# Designing a minibinder against a corrinoid adenosyltransferase

The target was the corrinoid adenosyltransferase of *Candidatus* Venteria ishoeyi.

Target sequence: MKNLIYTRRGDQGETGLAGGIRIGKDKLRIEVLGDIDELNASLGLLLSETVPEPVATQLRHTQSLLFEMGAELSMPTQAARIQTADTQALETAIDHMQAKLTPLTRFILPAGNRSMALCHLCRTICRRCERHLVALGQHTTGENNEQAEINPDSLCFLNRLSDFLFVAARFTGYQQQQGEHYWQSRTN

Starting binder: MESALERLFRAARRRLERWVSRQIAAIDAKGDTEEARARKARYREYFPRKTKRMLLDLALFFLNN

Folding the sequences together gives this model.
């Protein structure tokens, strides 16, 4: 009598069980997806406050792009979703705001009214997301011939988004007649 | 004399540089397409931007210590 309790499985069925490299990359990928979700939620919190319309417009667009980035990371074998134009839009928005601001000659604290403070909180969350996306791309094991395919436009976008949030905090303060909070070093 | 902080920055910069070089080489191995050239350009653009951010972070840490 033939035993019908088990069936012969193909290599595809066993790959997930034996893939330590794949398990490690999947864990880091899930962490980055969580970071993107947290960043997006923090932008939603910032948008619940009063911010200048140019800031709000870019933030709403950024929330949609962060969904695209999440989809791209969830399906790494498909076409890239984040594009160079997305980073260029951030740069254009930064330049417009900076034209109204004086250059900084001192470090400023990540502080101000609620809107300004939330810009800075979102900025630090964005920087953590970028660090973890780089780490995902850099992940290796002893026999790793496979690298996580990271869209470099997503790296550029996150890097520029943290700059946008810094400038947005200053611009929000400028528009709302708030002063800068300069850092006073203890050692001069 | 080079401080421990300067050594840490250079090590981090070298690690990032090696990673970017590996990404460009992997793209080269897949062929020379317009998409491949664009992706390589994005990595070349990213490296100095990230390096500048790392240097600014180091400057802020140095002022605190």
């Amino acid at each position: 009598m033939k035993n019908l309790i088990y069936t012969r499985r193909g290599d595809q069925g066993e790959t997930g069980l034996a893939g330590g490299i794949r398990i490690g990359k999947d864990k880091l990928r899930i962490e980055v997806l969580g970071d993107i979700d947290e960043l997006n939620a923090s932008l939603g919190l910032l948008l619940s406050e009063t911010v200048p319309e140019p800031v709000a417009t870019q933030l709403r667009h950024t929330q949609s792009l962060l969904f695209e980035m999440g989809a791209e990371l969830s399906m790494p074998t498909q076409a890239a979703r984040i594009q160079t134009a997305d980073t260029q839009a951030l740069e254009t928005a930064i330049d417009h705001m900076q034209a109204k601001l004086t250059p900084l000659t001192r470090f400023i604290l990540p502080a101000g009214n609620r809107s300004m403070a939330l810009c800075h909180l979102c900025r630090t969350i964005c920087r953590r997301c970028e660090r973890h996306l780089v780490a995902l791309g850099q992940h290796t094991t002893g026999e790793n011939n496979e690298q996580a395919e990271i869209n470099p436009d997503s790296l550029c976008f996150l890097n520029r988004l943290s700059d946008f949030l810094f400038v947005a905090a200053r611009f929000t303060g400028y528009q709302q007649q708030q002063g800068e909070h300069y850092w006073q070093s203890r050692t001069n | 004399m080079e401080s421990a902080l300067e050594r840490l920055f250079r090590a981090a910069r070298r690690r990032l540089e090696r990673w970017v070089s590996r990404q460009i080489a992997a793209i080269d191995a897949k062929g020379d397409t317009e998409e491949a050239r664009a992706r390589k350009a994005r990595y070349r653009e990213y490296f100095p931007r990230k390096t500048k951010r790392m240097l600014l972070d180091l400057a802020l840490f140095f002022l605190n210590n």

All structures and binding outcomes here were computed, not measured.

## 1. R22T+Q23N+R42L+L60F

In the starting binder, the first template, R22 had no steady contact and Q23 grazed target Q147. R42 lay against target T84, P152 and D153, and L60 against F107 and W183. Judged against the template, the variant's predicted hold was looser. No reliable pose emerged to single out a cause, and the template was kept.

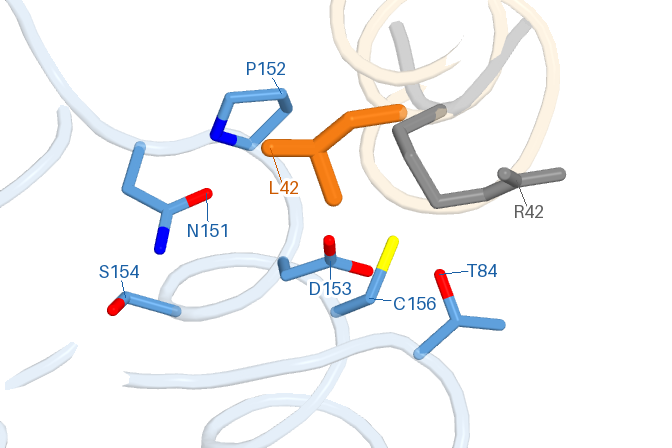
R42L, overlaid on the template's pose near target T84, P152 and D153, with the old side chain gray, the new one orange and target residues blue. Throughout, dashed lines are the polar contacts of just the one model drawn; some don't hold up in repeat predictions, and the text doesn't count them.

## 2. W19F

Binder W19, in helix 1, touched target G137, Q138 and L155 and hydrogen-bonded to the G137 backbone. W19F brought a predicted affinity gain and became the template. Phenylalanine gave up the bond but added target V134 and I150, while binder R22 and Q23 gained hydrogen bonds to target Q147 and the A148 backbone, respectively. The smaller ring probably fitted this largely nonpolar patch better, letting the helix settle.

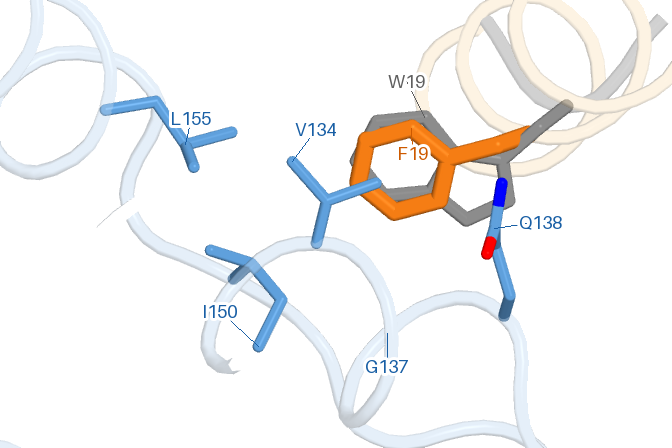
W19F among target V134, G137, Q138, I150 and L155.

## 3. F19Y+Q23F+A26H

Binder F19 occupied that patch, Q23 hydrogen-bonded to the backbone of target A148 and I150, and A26 brushed E149. Together, the substitutions greatly weakened the predicted interaction and were dropped. The pose was uncertain, but burying a hydroxyl at 19 or losing glutamine's hydrogen bonds could have contributed.

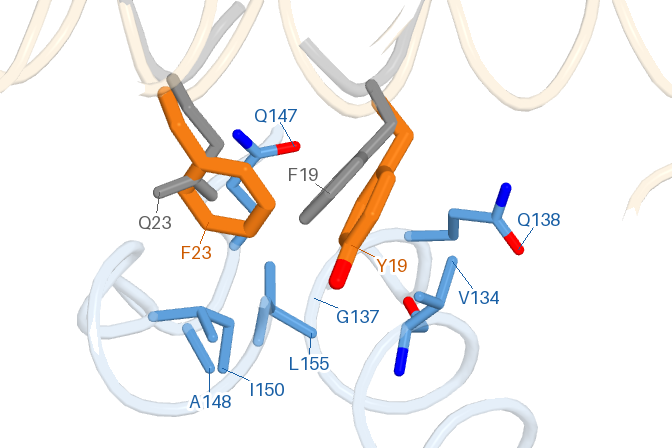
F19Y+Q23F, overlaid on the template's pose near target V134, A148, I150 and L155.

## 4. L16E+F19K+K50T

Binder L16 lightly touched target V134 and Q138 beside the F19 patch, and K50, in helix 2, formed a salt bridge with target E130. The variant was predicted to be a much poorer binder and was discarded. It had no dependable pose. Placing charges near nonpolar surface and removing the salt bridge were both plausible costs.

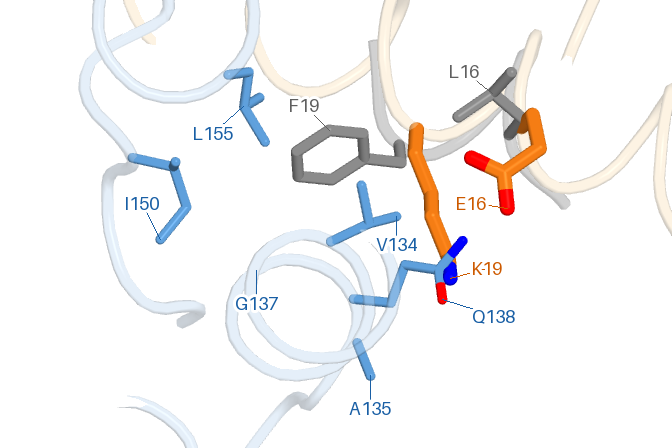
L16E+F19K, overlaid on the template's pose near target V134, Q138 and L155.

## 5. R15G+Y46L+K50E

Binder R15 grazed target Q138, and K50 paired with E130. Binder Y46 hydrogen-bonded to target E130 and covered V134, L155, C156 and N159. The predicted hold was far looser, so the template stood. No trustworthy pose was found, though leucine could not supply tyrosine's hydrogen bond, and glutamate at 50 might have repelled target E130.

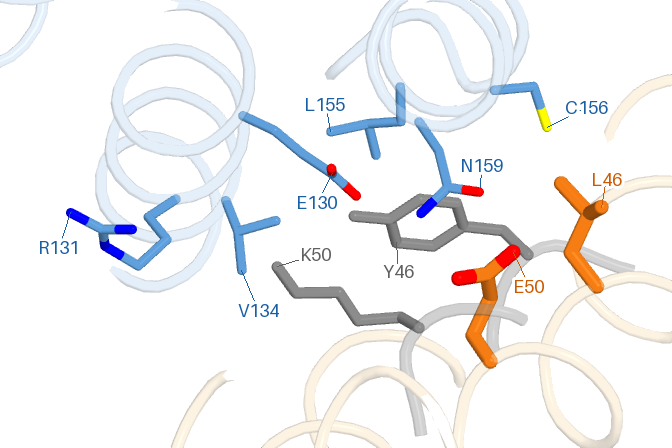
Y46L+K50E, overlaid on the template's pose near target E130, V134 and N159.

## 6. R53K

Binder R53 formed a salt bridge with target D163 and a hydrogen bond with S162, but pressed against the positively charged R127. Predicted affinity rose with R53K, which was carried forward. Lysine kept both polar contacts, reached target N159 and its backbone, and drew away from R127. Its compact charged tip probably suited this crowded polar site better.

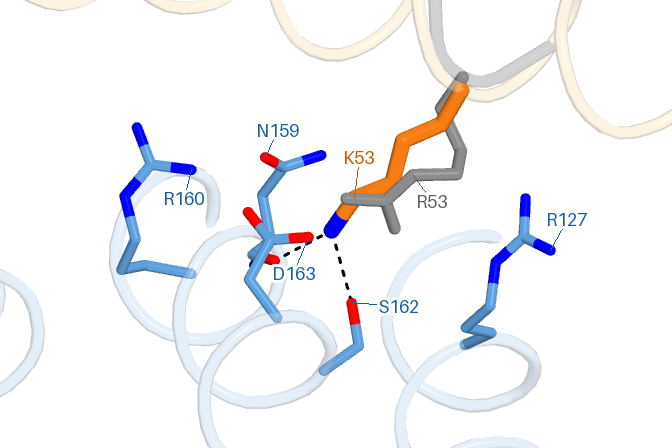
R53K beside target R127, N159, S162 and D163.

## 7. Y43W

Binder Y43 hydrogen-bonded to the backbone of target I150 and rested on P152 and L155. Y43W left the predicted interaction about the same and was not adopted. Tryptophan touched all three residues without the bond, while binder R39 lost target P152 and binder Y46 lost target N159. Gains and losses apparently balanced.

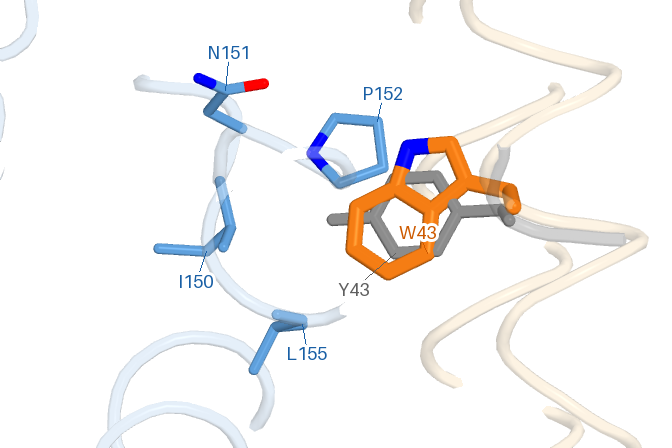
Y43W beside target I150, P152 and L155.

## 8. F19I+R49K+L60F

Binder F19 filled the patch around target L155, R49 paired with target E91 but lay near the like-charged R160, and L60 now lacked steady contact. The variant was predicted to bind far more poorly and was dropped. No pose was credible. Branched isoleucine may have fitted less well than a flat ring, but it was not tested alone.

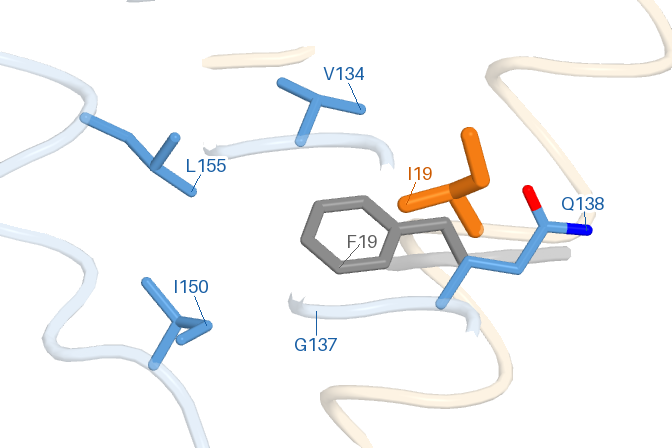
F19I near target V134, G137, I150 and L155.

## 9. E35A+Y43F+K50R

Binder E35 made no lasting contact, Y43 bonded to the target I150 backbone, and K50 paired with target E130. The predicted hold was firmer, and this variant became the template. A35 remained off the interface, and F43 touched only target P152. R50 kept the salt bridge and reached target R131, despite nearing R127. Arginine's reach may have helped, but no substitution could be credited separately.

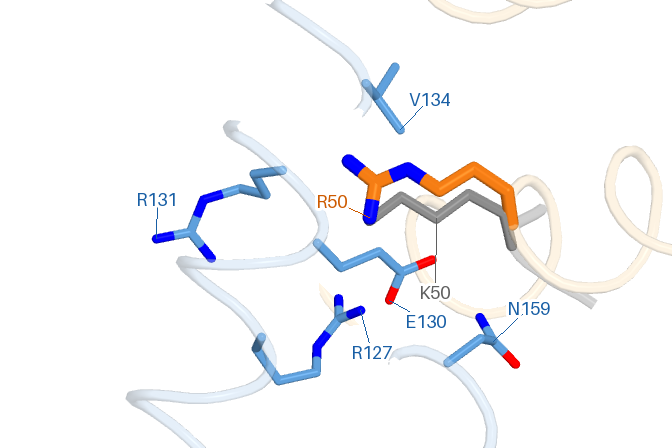
K50R beside target R127, E130 and R131.

## 10. R15M+F19K+R39E+F43P

Binder R15 now hydrogen-bonded to target Q138, F19 sat in its patch, and R39 and F43 both touched target P152. The result was a large predicted affinity loss, and the template stayed. With the pose unresolved, likely suspects included the charge at 19 and a proline disrupting helix 2.

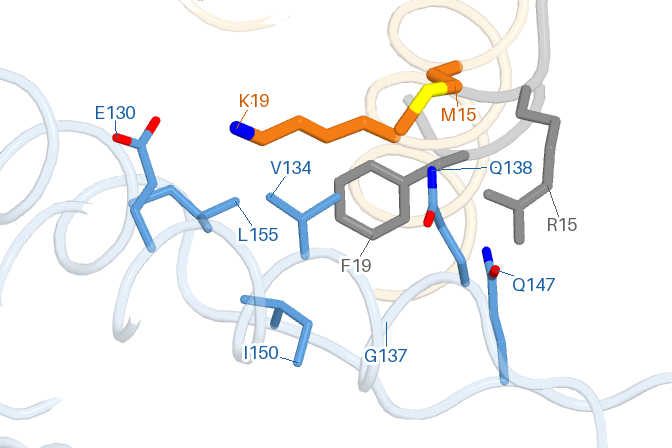
R15M+F19K, overlaid on the template's pose near target Q138, I150 and L155.

## 11. R15E+F43Y+L63G

Binder R15 bonded to target Q138, F43 touched P152, and L63 rested on W183. These substitutions weakened the predicted interaction and were not kept. Y43 regained its bond to the target I150 backbone, but E15 only skimmed Q138, and G63 left W183 and merely brushed F107. Those losses probably outweighed the restored bond.

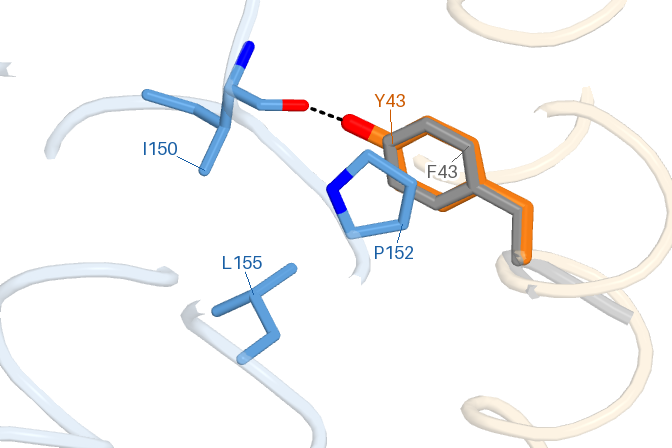
F43Y beside target I150, P152 and L155.

## 12. F19D

Binder F19 lay against target G137, Q138, I150 and L155. F19D alone was predicted to make a much poorer binder and was rejected. Although no reliable pose remained, the single substitution implicated position 19 directly. A short, charged side chain would cover little of the patch and be costly to strip of water.

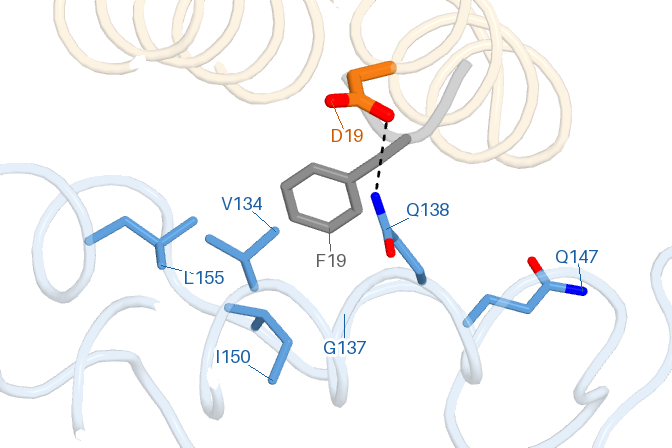
F19D near target G137, Q138, I150 and L155.

## 13. A26M+F43Y+R49A+M54I

Binder A26 grazed target E149, F43 touched P152, R49 paired with E91 near R160, and M54 had no steady partner. The predicted hold was firmer, making this the new template. M26 lay along target Q147 and E149, and Y43 recovered the I150 bond and L155 contact. A49 lost the salt bridge but hydrogen-bonded through its backbone to target N159, while I54 stayed off the interface.

Binder K53 also gained a bond to target N159, though it neared R160. Fuller loop coverage and removal of arginine 49 from beside target R160 may both have helped, but neither was isolated.

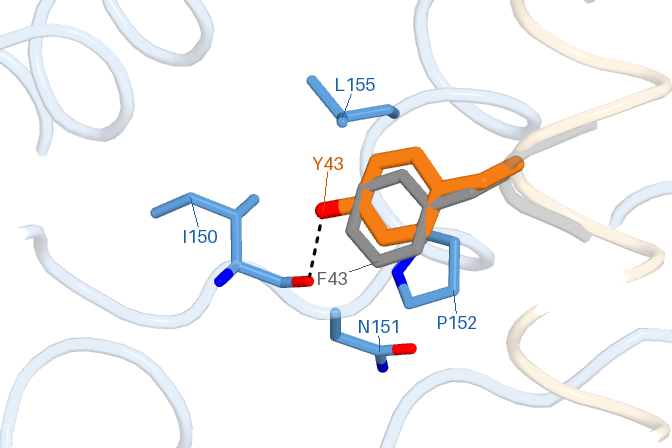
F43Y beside target I150, N151, P152 and L155.

## 14. F19D+K30R+R42L+R50Y

Binder F19 covered its patch, K30 and R50 formed salt bridges with target E149 and E130, respectively, and R42 bonded to T84. Predicted affinity fell sharply, and the variant was discarded. It gave no convincing pose. F19D had already been damaging alone, so little could be inferred about the other substitutions.

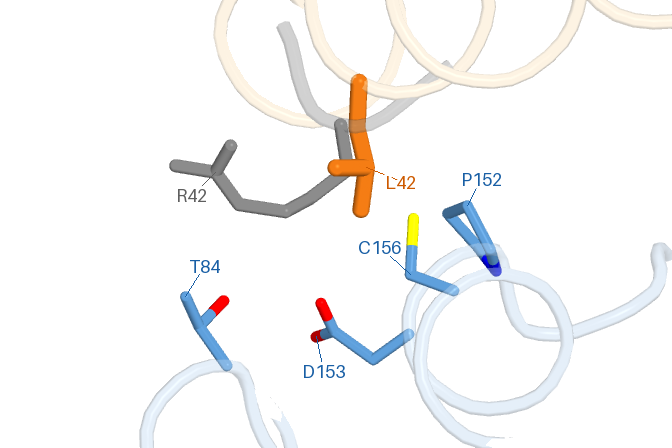
R42L near target T84, P152 and D153.

## 15. M26L+K30Q+K53Q

Binder M26 touched target Q147 and E149, while K30 and K53 formed salt bridges with E149 and D163, respectively. The combination weakened the predicted interaction, and the template stood. L26 kept the same partners, but both salt bridges became neutral hydrogen bonds. Binder A49 also lost its bond to target N159, although binder L60 gained F107. Charge pairing probably mattered at one or both acidic sites.

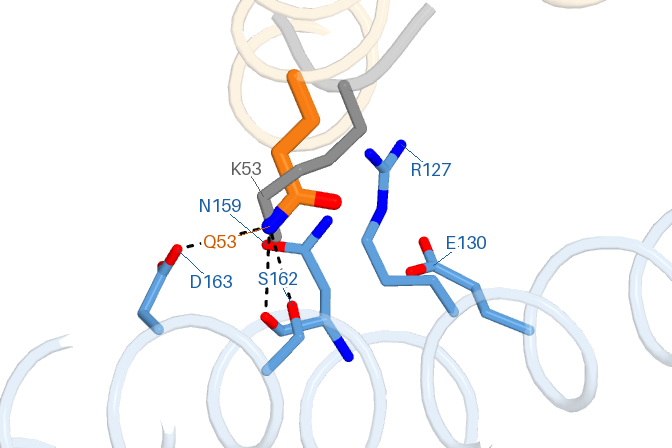
K53Q beside target N159, S162 and D163.

## 16. R22Q

Binder R22 lay against target Q147 and hydrogen-bonded to it. R22Q was predicted to leave binding essentially unchanged and was not adopted. Glutamine made the same contacts, suggesting that this neutral partner did not require a charge.

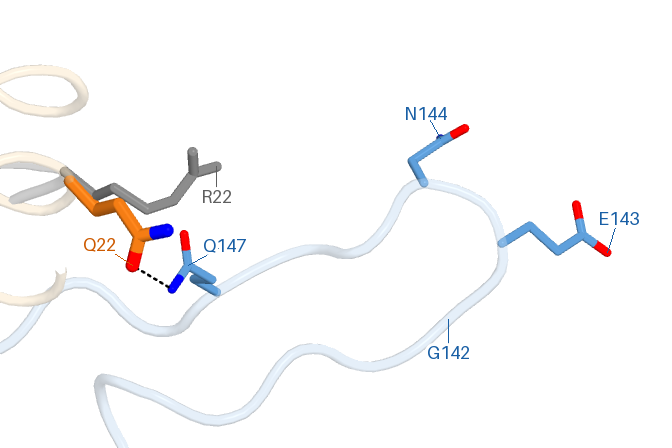
R22Q near target E143, N144 and Q147.

## 17. A59L

Binder A59, in helix 2, had no steady target contact. With A59L, the predicted hold was neither firmer nor looser, so alanine stayed. Leucine also found no partner, which probably explained why the added bulk achieved nothing.

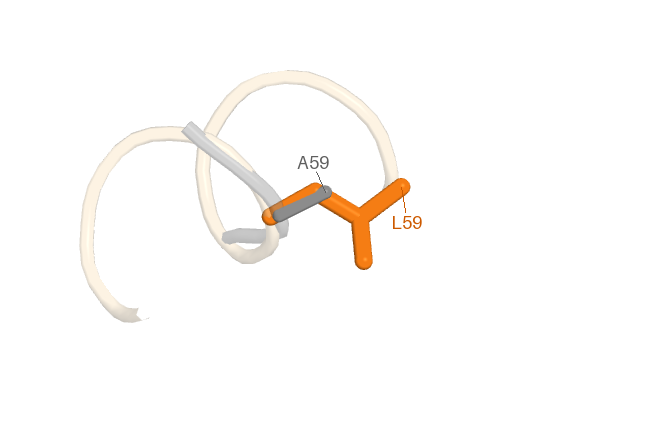
A59L, with no target residue close enough to be drawn.

## 18. Y43L

Binder Y43 bonded to the target I150 backbone and touched P152 and L155. Y43L gave roughly equal predicted affinity, and tyrosine was retained. Leucine kept only the P152 contact, suggesting that neither the ring nor its hydrogen bond was essential.

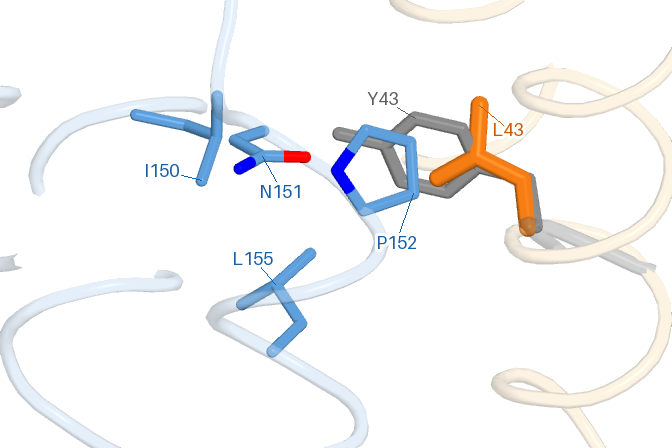
Y43L near target I150, P152 and L155.

## What the predictions favored

Variant 13 was the best overall, with a confidently modelled interface and far better predicted binding than the start. It carried W19F+A26M+E35A+R49A+K50R+R53K+M54I.

Final binder: MESALERLFRAARRRLERFVSRQIAMIDAKGDTEAARARKARYREYFPARTKKILLDLALFFLNN

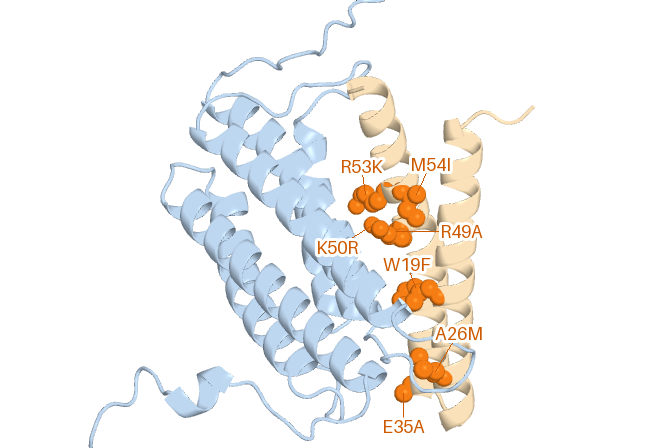
The final complex, with the target pale blue, the binder pale orange and side chains differing from the start as orange spheres.

The clearest preferences came from single substitutions. The predictions favored phenylalanine over tryptophan at binder position 19, against target V134, G137, Q138 and L155, and lysine over arginine at 53, beside target N159, S162 and D163.

Less direct evidence favored positive residues at binder 30 and 50, facing target E149 and E130, with methionine at 26 and alanine at 49. Binder Q23, R42 and Y46 supplied hydrogen bonds and L63 covered target W183, although none was tested alone. Binder D57 paired with target R127 and was never varied. Position 22 accepted either arginine or glutamine, and 43 accepted several hydrophobic side chains that reached target P152.

Above all, the predictions argued for avoiding charge at binder 19. More tentatively, they disfavored neutralizing the lysines that faced target carboxylates, placing an acid opposite target E130, or putting proline within helix 2.